Substitutions in a nanobody designed against the bacterial endoribonuclease YoeB

The starting design is a 119-residue nanobody (VHH) modelled against a helix and the neighbouring strands of YoeB, a bacterial endoribonuclease. All structures and outcomes here are computed, not measured, with each effect obtained by comparing predicted interfaces.

Target sequence: MGKIRQKIYRKIVELIKDIDRSPFLGLGKPEPLKYELSGFWSRRINDEHRLVYQVTDTEIVIIACKYHYAE

Starting nanobody sequence: QVQLAETGGGLVQPGGARTLSCAASESITSLLAVGWYRQAPGKPRELVAEILFIGEIFYGDSLKGRFTISRDNAANTVNLQMNNLAPEDTALYYCNAIKIVNYEGVDYWGQGTQVTVSS

Backbone model:
């Protein structure tokens, strides 16, 4: 697993580009989150990691660390 | 433009411990990665430790489990705890951040903090 770093980097960049193009559909099985995370979405990076983001009327905000803290 | 400020360097006795801290001018949760590199004279800069915003951590091969990286989102810092220091750990330690700009990773570097382990 010493080479996993580069795969994670590429996937994150790929997902961000896809989210910017299409916030609710596309790569990584976009899912709306519920309850205390209502208004947030997730995309799968791999089996263990997800990229969490918020979609507002004017922007998309990537909030992976907030998702980590809420768990 | 991300600015990074390192603190915690100095002179340390062999076997000692030290914590380095890196403060960032932006929220560390908006950066792809924040971590530490080091460079000894005449050697290439090498990865010490790095934490991605998703929480995944990578360590350099030469550390043998003696160093621990952590982040404090409330303080907006990334910290490097160094234990059992030896003369070979003497180096200039740099904070590094990677921010995605136009779908590319852009590196930002602090000015570095010197850690010197006396022989």
């Amino acid at each position: 697993m010493g080479k996993i770093r580069q795969k994670i980097y590429r996937k994150i960049v790929e997902l961000i580009k896809d989210i910017d193009r299409s916030p609710f559909l596309g790569l990584g099985k976009p899912e709306p989150l519920k309850y205390e995370l209502s208004g947030f979405w997730s995309r799968r990076i791999n089996d263990e990691h997800r990229l969490v983001y918020q979609v507002t009327d004017t922007e998309i905000v990537i909030i992976a660390c907030k998702y980590h803290y809420a768990e | 433009q991300v600015q990074l400020a390192e603190t915690g360097g100095g002179l340390v006795q062999p076997g000692g411990a030290r914590t380095l801290s890196c403060a960032a001018s932006e929220s560390i949760t908006s950066l792809l990665a924040v971590g530490w590199y080091r460079q000894a004279p005449g050697k290439p800069r090498e990865l010490v430790a790095e934490i991605l915003f998703i929480g995944e951590i990578f360590y350099g091969d030469s550390l043998k489990g003696r160093f621990t990286i952590s982040r404090d989102n409330a303080a907006n810092t990334v910290n490097l705890q160094m234990n059992n220091l030896a003369p070979e750990d003497t180096a200039l330690y740099y904070c590094n951040a990677i921010k995605i700009v136009n779908y590319e990773g852009v590196d930002y570097w602090g000015q570095g903090t010197q850690v010197t382990v006396s022989s």

Residues are numbered sequentially along each chain, not by an antibody scheme. On the target helix, R5 is met by binder residues Y37, E50 and F58, and Y9 by binder residues L32, E50, L52 and I98. The binder's CDR2 loop extends toward the target strands through F53, I54 and E56, while Y103 of CDR3 lies at the far end of the helix, beside target K17 and D20.

1. The first round changes Y to T at binder position 103, in CDR3, and predicted binding is essentially unchanged. Threonine still rests against target K17 and D20, although the tyrosine's hydrogen bond to D20 is gone. Elsewhere, binder I100 reaches target I16 and binder E104 forms a salt bridge with target K17, while target Y9 loses its hydrogen bond with binder E50 and its contact with binder L52. These shifts may offset one another. The starting design is retained.

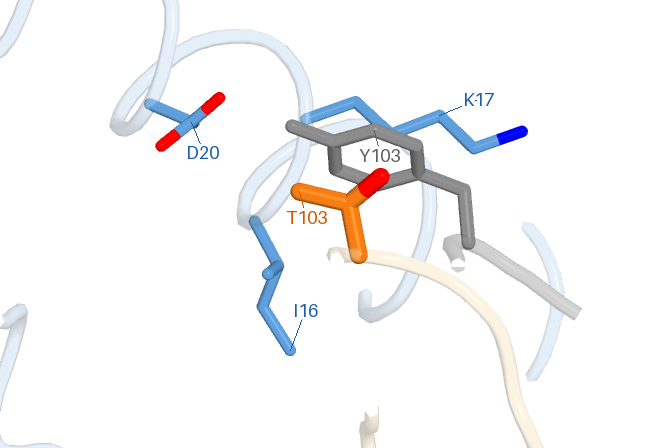
Y to T at position 103, with the old side chain in gray, the new one in orange, and target I16, K17 and D20 in blue. Here and below, any dashes link polar atoms that lie close in one sampled model; the text goes by what most predictions agree on, which may be fewer bonds.

2. Substituting F to L at position 58, in CDR2, is predicted to destabilize the complex. The phenylalanine lies against target R5, and the leucine variant cannot be placed on the target with confidence. A flat aromatic ring may support the arginine side chain better than a smaller, branched group does. F58 stays.

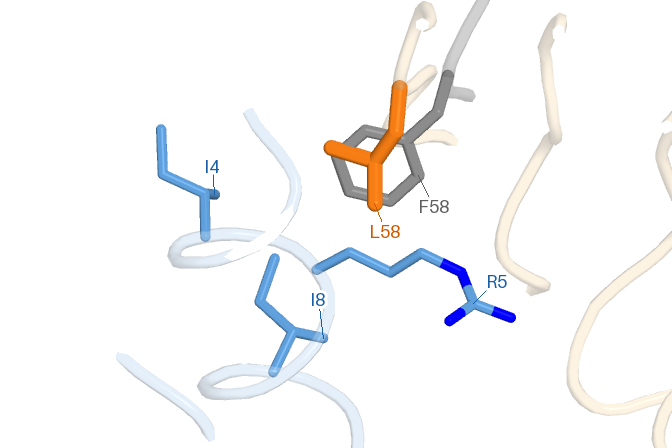
F to L at position 58, shown with target I4, R5 and I8.

3. This round combines F to Y at position 58 with Y to N at position 103, and the design ranks lower. The original residues touch opposite ends of the target helix, F58 at R5 and Y103 at K17 and D20. No reliable structure emerges for the variant, so contacts do not explain the result, and neither substitution can be singled out. Both are dropped.

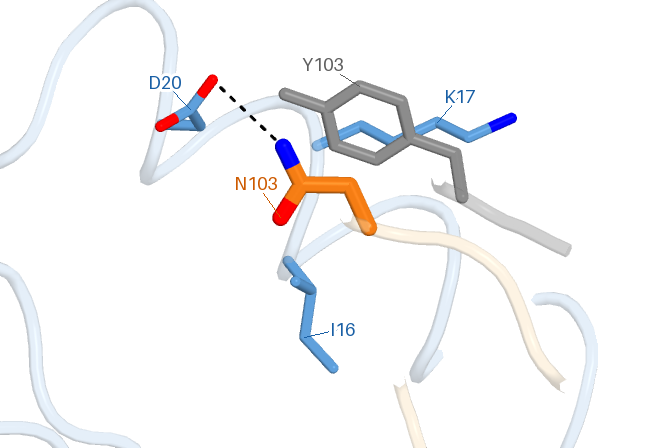
Y to N at position 103, shown with target I16, K17 and D20.

4. With E to I at position 56, in CDR2, predicted affinity is higher. The glutamate forms a hydrogen bond to target H49, whereas isoleucine sits against both H49 on the strand and I8 on the helix. A nonpolar side chain seems to suit this partly hydrophobic spot, even though binder L52 loses contact with target I8 and binder I54 with target I12. This variant becomes the best design so far.

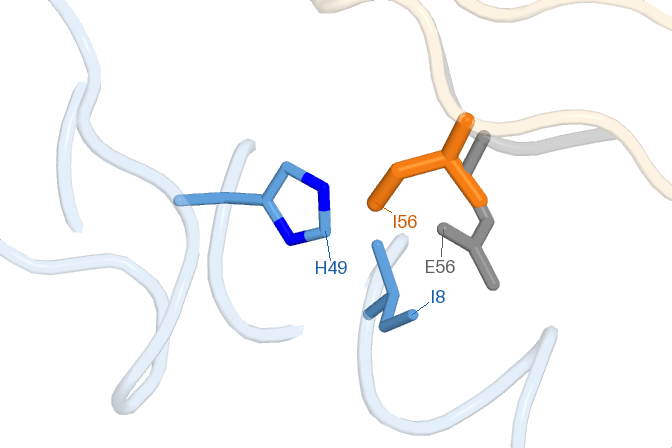
E to I at position 56, alongside target I8 and H49.

5. Changing L to I at position 32, in CDR1, gives a predicted loss. Leucine touches target Y9 and I12, but isoleucine keeps only I12. Since the two side chains are isomers, the likely cause is shape: branching closer to the backbone appears to leave Y9 out of reach. The substitution is not kept.

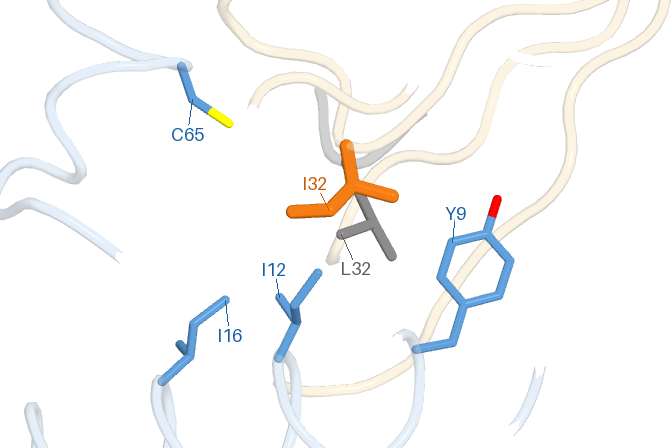
L to I at position 32, with target Y9, I12, I16 and C65.

6. After L to Q at position 52, in CDR2, predicted binding is greatly reduced. In the best design so far, this leucine lies against the ring of target Y9, and with glutamine the binding mode becomes uncertain. Burying a polar amide at a hydrophobic contact is a plausible cost. Leucine is retained.

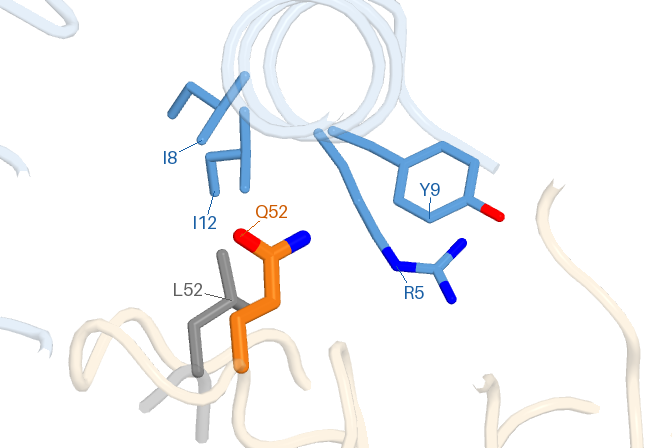
L to Q at position 52, with target R5, I8, Y9 and I12.

7. The substitution Y to G at position 103 is predicted to destabilize the complex severely. At this stage the tyrosine covers target I16, K17 and D20 and forms a hydrogen bond to D20. The glycine variant has no well-defined placement. Because threonine is tolerated in round 1 without that hydrogen bond, the loss of all side-chain packing or a more flexible CDR3 is the likelier explanation. Y103 stays.

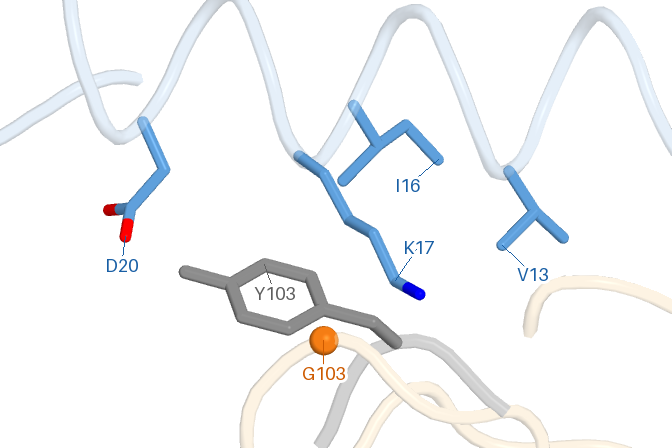
Y to G at position 103, near target V13, I16, K17 and D20.

8. Pairing I to Q at position 56 with F to D at position 58 makes predicted affinity much lower. Beforehand, I56 contacts target I8 and H49, and F58 contacts target M1 and R5. Afterward, the complex is too uncertain to interpret. Making both CDR2 side chains polar probably removes useful hydrophobic surface, and a negative charge near R5 does not appear to compensate. Their separate effects are unknown, and neither is kept.

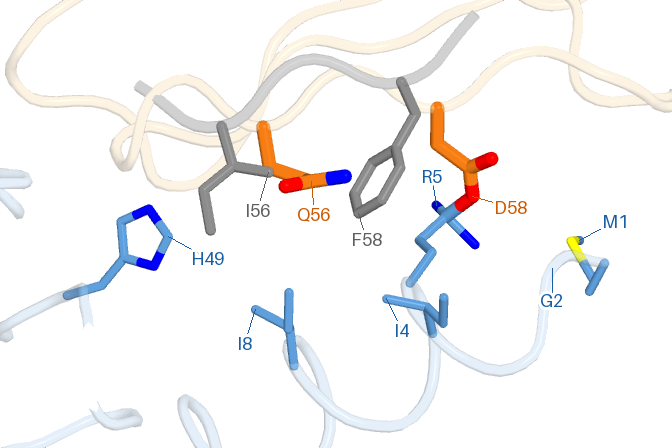
I to Q at position 56 and F to D at position 58, with target residues including M1, R5, I8 and H49.

9. This round makes L to F at position 32 together with I to V at position 54, and predicted binding is improved. Phenylalanine keeps the contacts with target Y9 and I12 and extends along the helix to V13. Valine touches target I45 as isoleucine does, and binder F58 picks up target I8. Broader coverage of the helix may account for the improvement, but neither substitution is tested alone. Both are carried forward with I56.

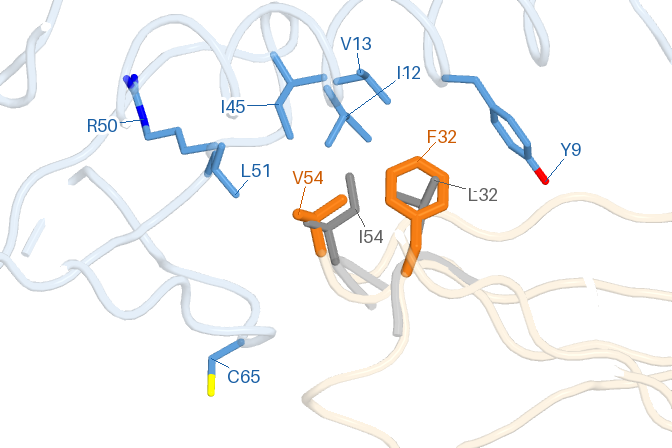
L to F at position 32 and I to V at position 54, with target residues including Y9, I12, V13 and I45.

10. Combining E to D at position 50 with F to N at position 58 produces a large predicted loss. In CDR2, E50 forms a salt bridge with target R5 and both hydrogen-bonds to and lies against target Y9, while F58 covers target R5 and I8. The variant yields no dependable arrangement of the two chains. Shortening the acid and removing the ring may leave R5 poorly supported, though their effects cannot be separated. The pair is discarded.

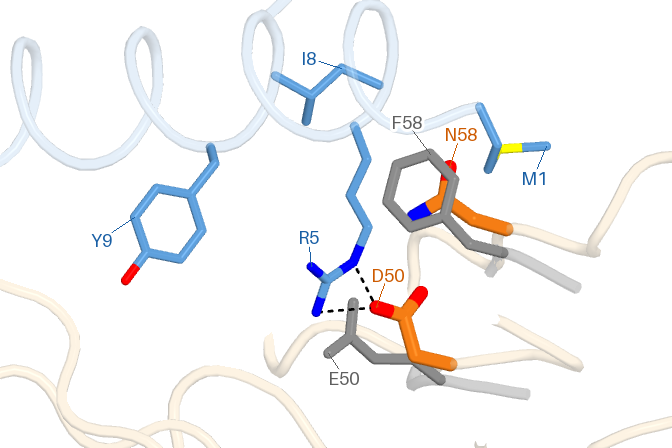
E to D at position 50 and F to N at position 58, with target M1, R5, I8 and Y9.

11. A design with E to W at position 50 ranks far lower than the best design so far. Tryptophan cannot reproduce the glutamate's salt bridge to target R5, and its bulk could crowd target Y9. Both explanations are inferences, as the variant's position on the target is unresolved. E50 is retained.

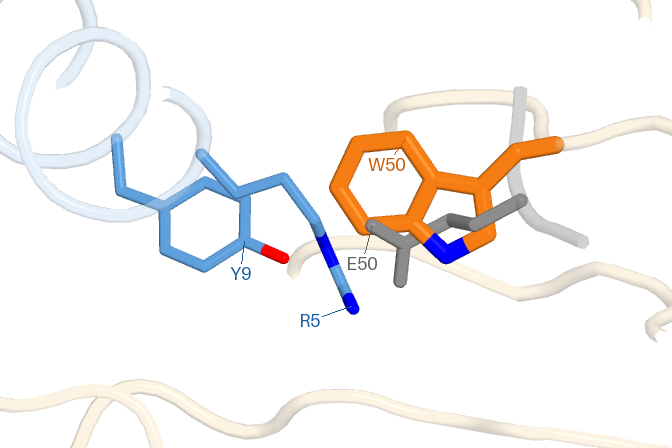
E to W at position 50, beside target R5 and Y9.

12. With E to L at position 50, predicted binding is sharply reduced. Again no trustworthy complex is obtained. Leucine is much closer to glutamate in size, yet offers neither a charge for target R5 nor a hydrogen-bond acceptor for target Y9. Together with round 11, this points to the missing carboxylate more than to excess bulk. The glutamate stays.

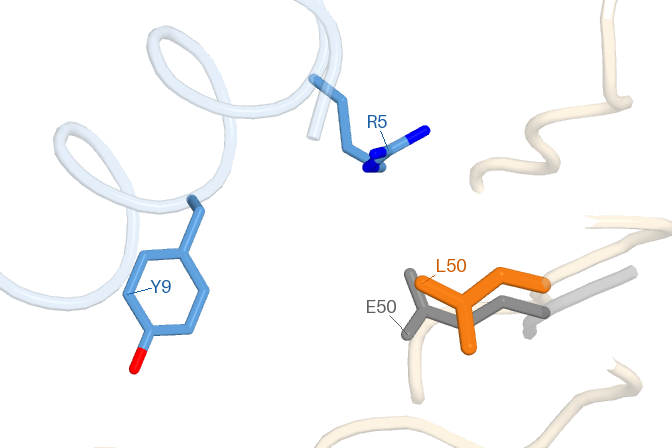
E to L at position 50, beside target R5 and Y9.

13. Changing Y to E at position 103 leaves predicted affinity much lower. The tyrosine's packing against target I16, K17 and D20 and its hydrogen bond to D20 give way to a glancing contact with K17. Glutamate could in principle pair with that lysine, but repulsion from D20 and the loss of packing surface may outweigh any attraction. The substitution is dropped.

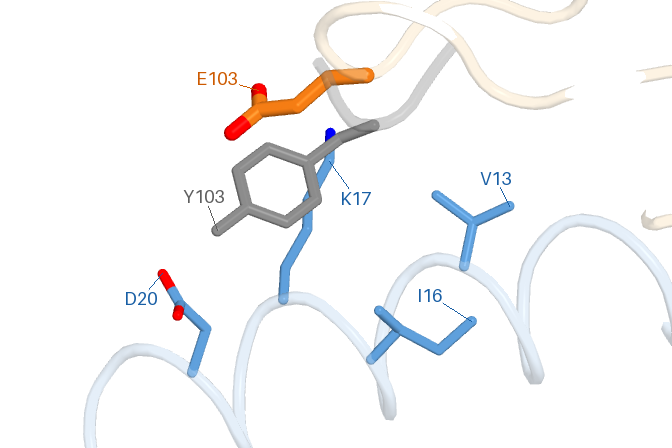
Y to E at position 103, near target V13, I16, K17 and D20.

14. Together, E to D at position 50 and F to G at position 53 are predicted to destabilize the complex greatly. Aspartate preserves the salt bridge to target R5 and the hydrogen bond to target Y9, though not the packing against Y9. F53 occupies a hydrophobic patch formed by target I12, L51, I62 and A64, whereas glycine only grazes A64 and C65. Vacating this patch looks like the larger cost, but the round does not isolate it. Binder F58 gains a contact with target I4, which does not make up the difference, and neither substitution is kept.

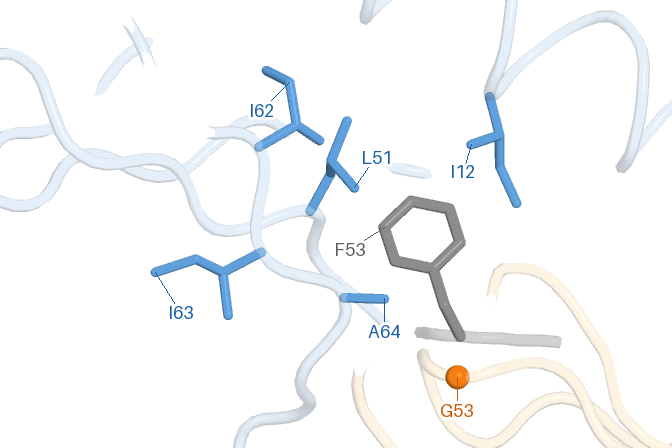
F to G at position 53, with target I12, L51, I62, I63 and A64.

15. The design carrying L to W at position 52 ranks lower. Where leucine touches only target Y9, tryptophan spreads across R5, I8, Y9 and I12, and Y9 also gains contact with binder I100 and a hydrogen bond to the backbone of binder G105. However, binder Y37 loses its hydrogen bond to target R5, and binder E50 loses both its hydrogen bond and its packing with target Y9. The larger ring seems to add contact at the expense of a more valuable polar network. L52 stays.

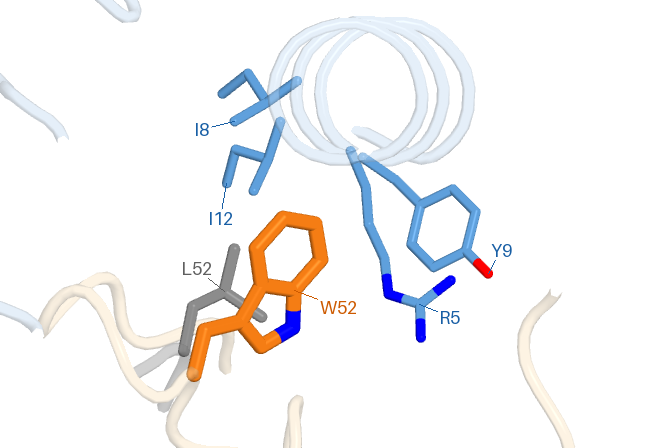
L to W at position 52, with target R5, I8, Y9 and I12.

16. Substituting G to L at position 105, in CDR3, is predicted to stabilize the complex. Glycine makes no consistent contact with the target, while leucine settles against Y9 and V13 on the target helix. The new side chain appears to cover available nonpolar surface without displacing other interactions. This variant becomes the best design so far.

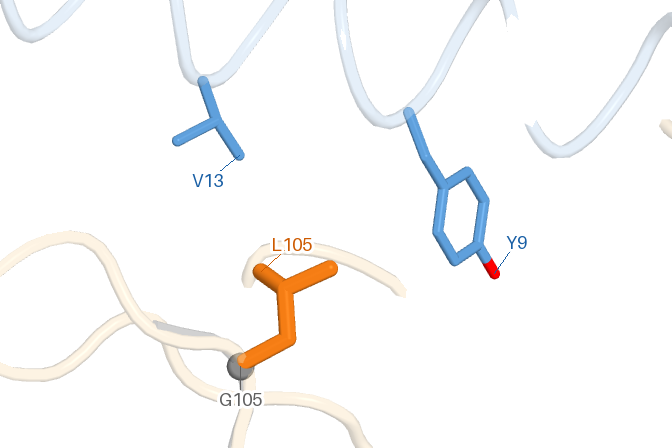
G to L at position 105, alongside target Y9 and V13.

17. After F to G at position 32, predicted binding is reduced. The ring spans target Y9, I12 and V13, and glycine holds none of these contacts. Binder I100 gains target I16, but binder L47 loses target R5. As in round 5, less coverage of the helix from this position is the probable cause. F32 is retained.

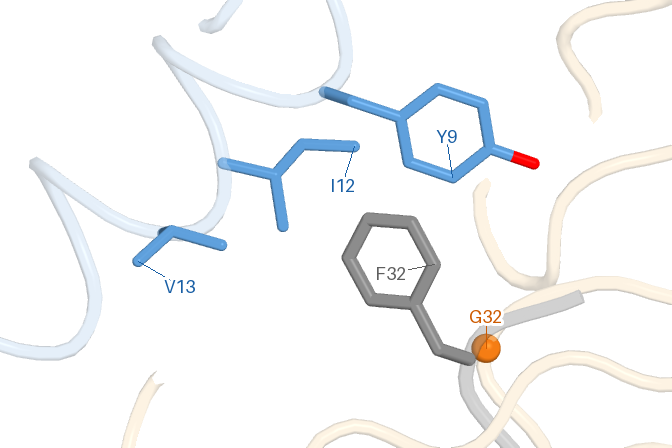
F to G at position 32, with target Y9, I12 and V13.

The best design overall comes from round 16. It carries L to F at position 32, I to V at position 54, E to I at position 56 and G to L at position 105. It ranks far higher than the starting design, and its interface is predicted with moderate confidence.

Final nanobody sequence: QVQLAETGGGLVQPGGARTLSCAASESITSLFAVGWYRQAPGKPRELVAEILFVGIIFYGDSLKGRFTISRDNAANTVNLQMNNLAPEDTALYYCNAIKIVNYELVDYWGQGTQVTVSS

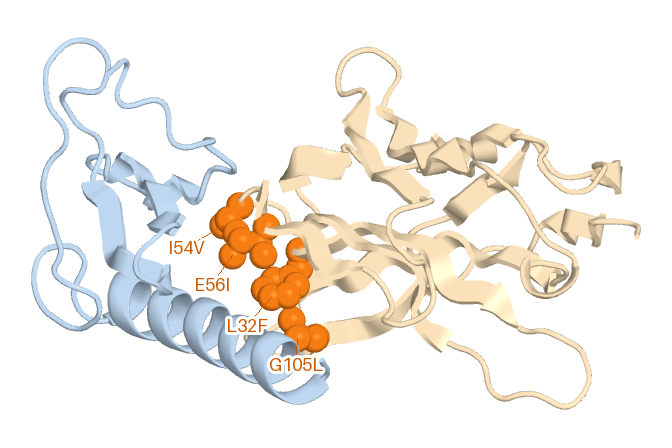
The whole final complex, with the target in pale blue, the binder in pale orange, and the side chains that differ from the start as orange spheres.

Against YoeB, the predictions favor a binder that covers the nonpolar face of the target helix while preserving a polar network around target R5 and Y9. That network rests on a glutamate at binder position 50, joined by framework Y37. Around it, the preferred binder side chains are hydrophobic: leucine at 52 and 105 against target Y9, isoleucine at 56 between target I8 and H49, and phenylalanine at 58 over target R5 and I8. Phenylalanine at 32 and valine at 54 are favored as a pair. Binder F53 appears to anchor the patch between helix and strands, although it is changed only in combination. Position 103 accepts tyrosine or threonine, both of which lie against target K17 and D20.

The predictions disfavor hydrophobic replacements for the acid at binder position 50, glutamine or tryptophan at 52, isoleucine or glycine at 32, leucine at 58, polar residues at 56 and 58 together, and glycine or glutamate at 103. Added bulk is favored where it reaches uncovered hydrophobic surface, provided it leaves the salt bridge and hydrogen bonds at target R5 and Y9 intact.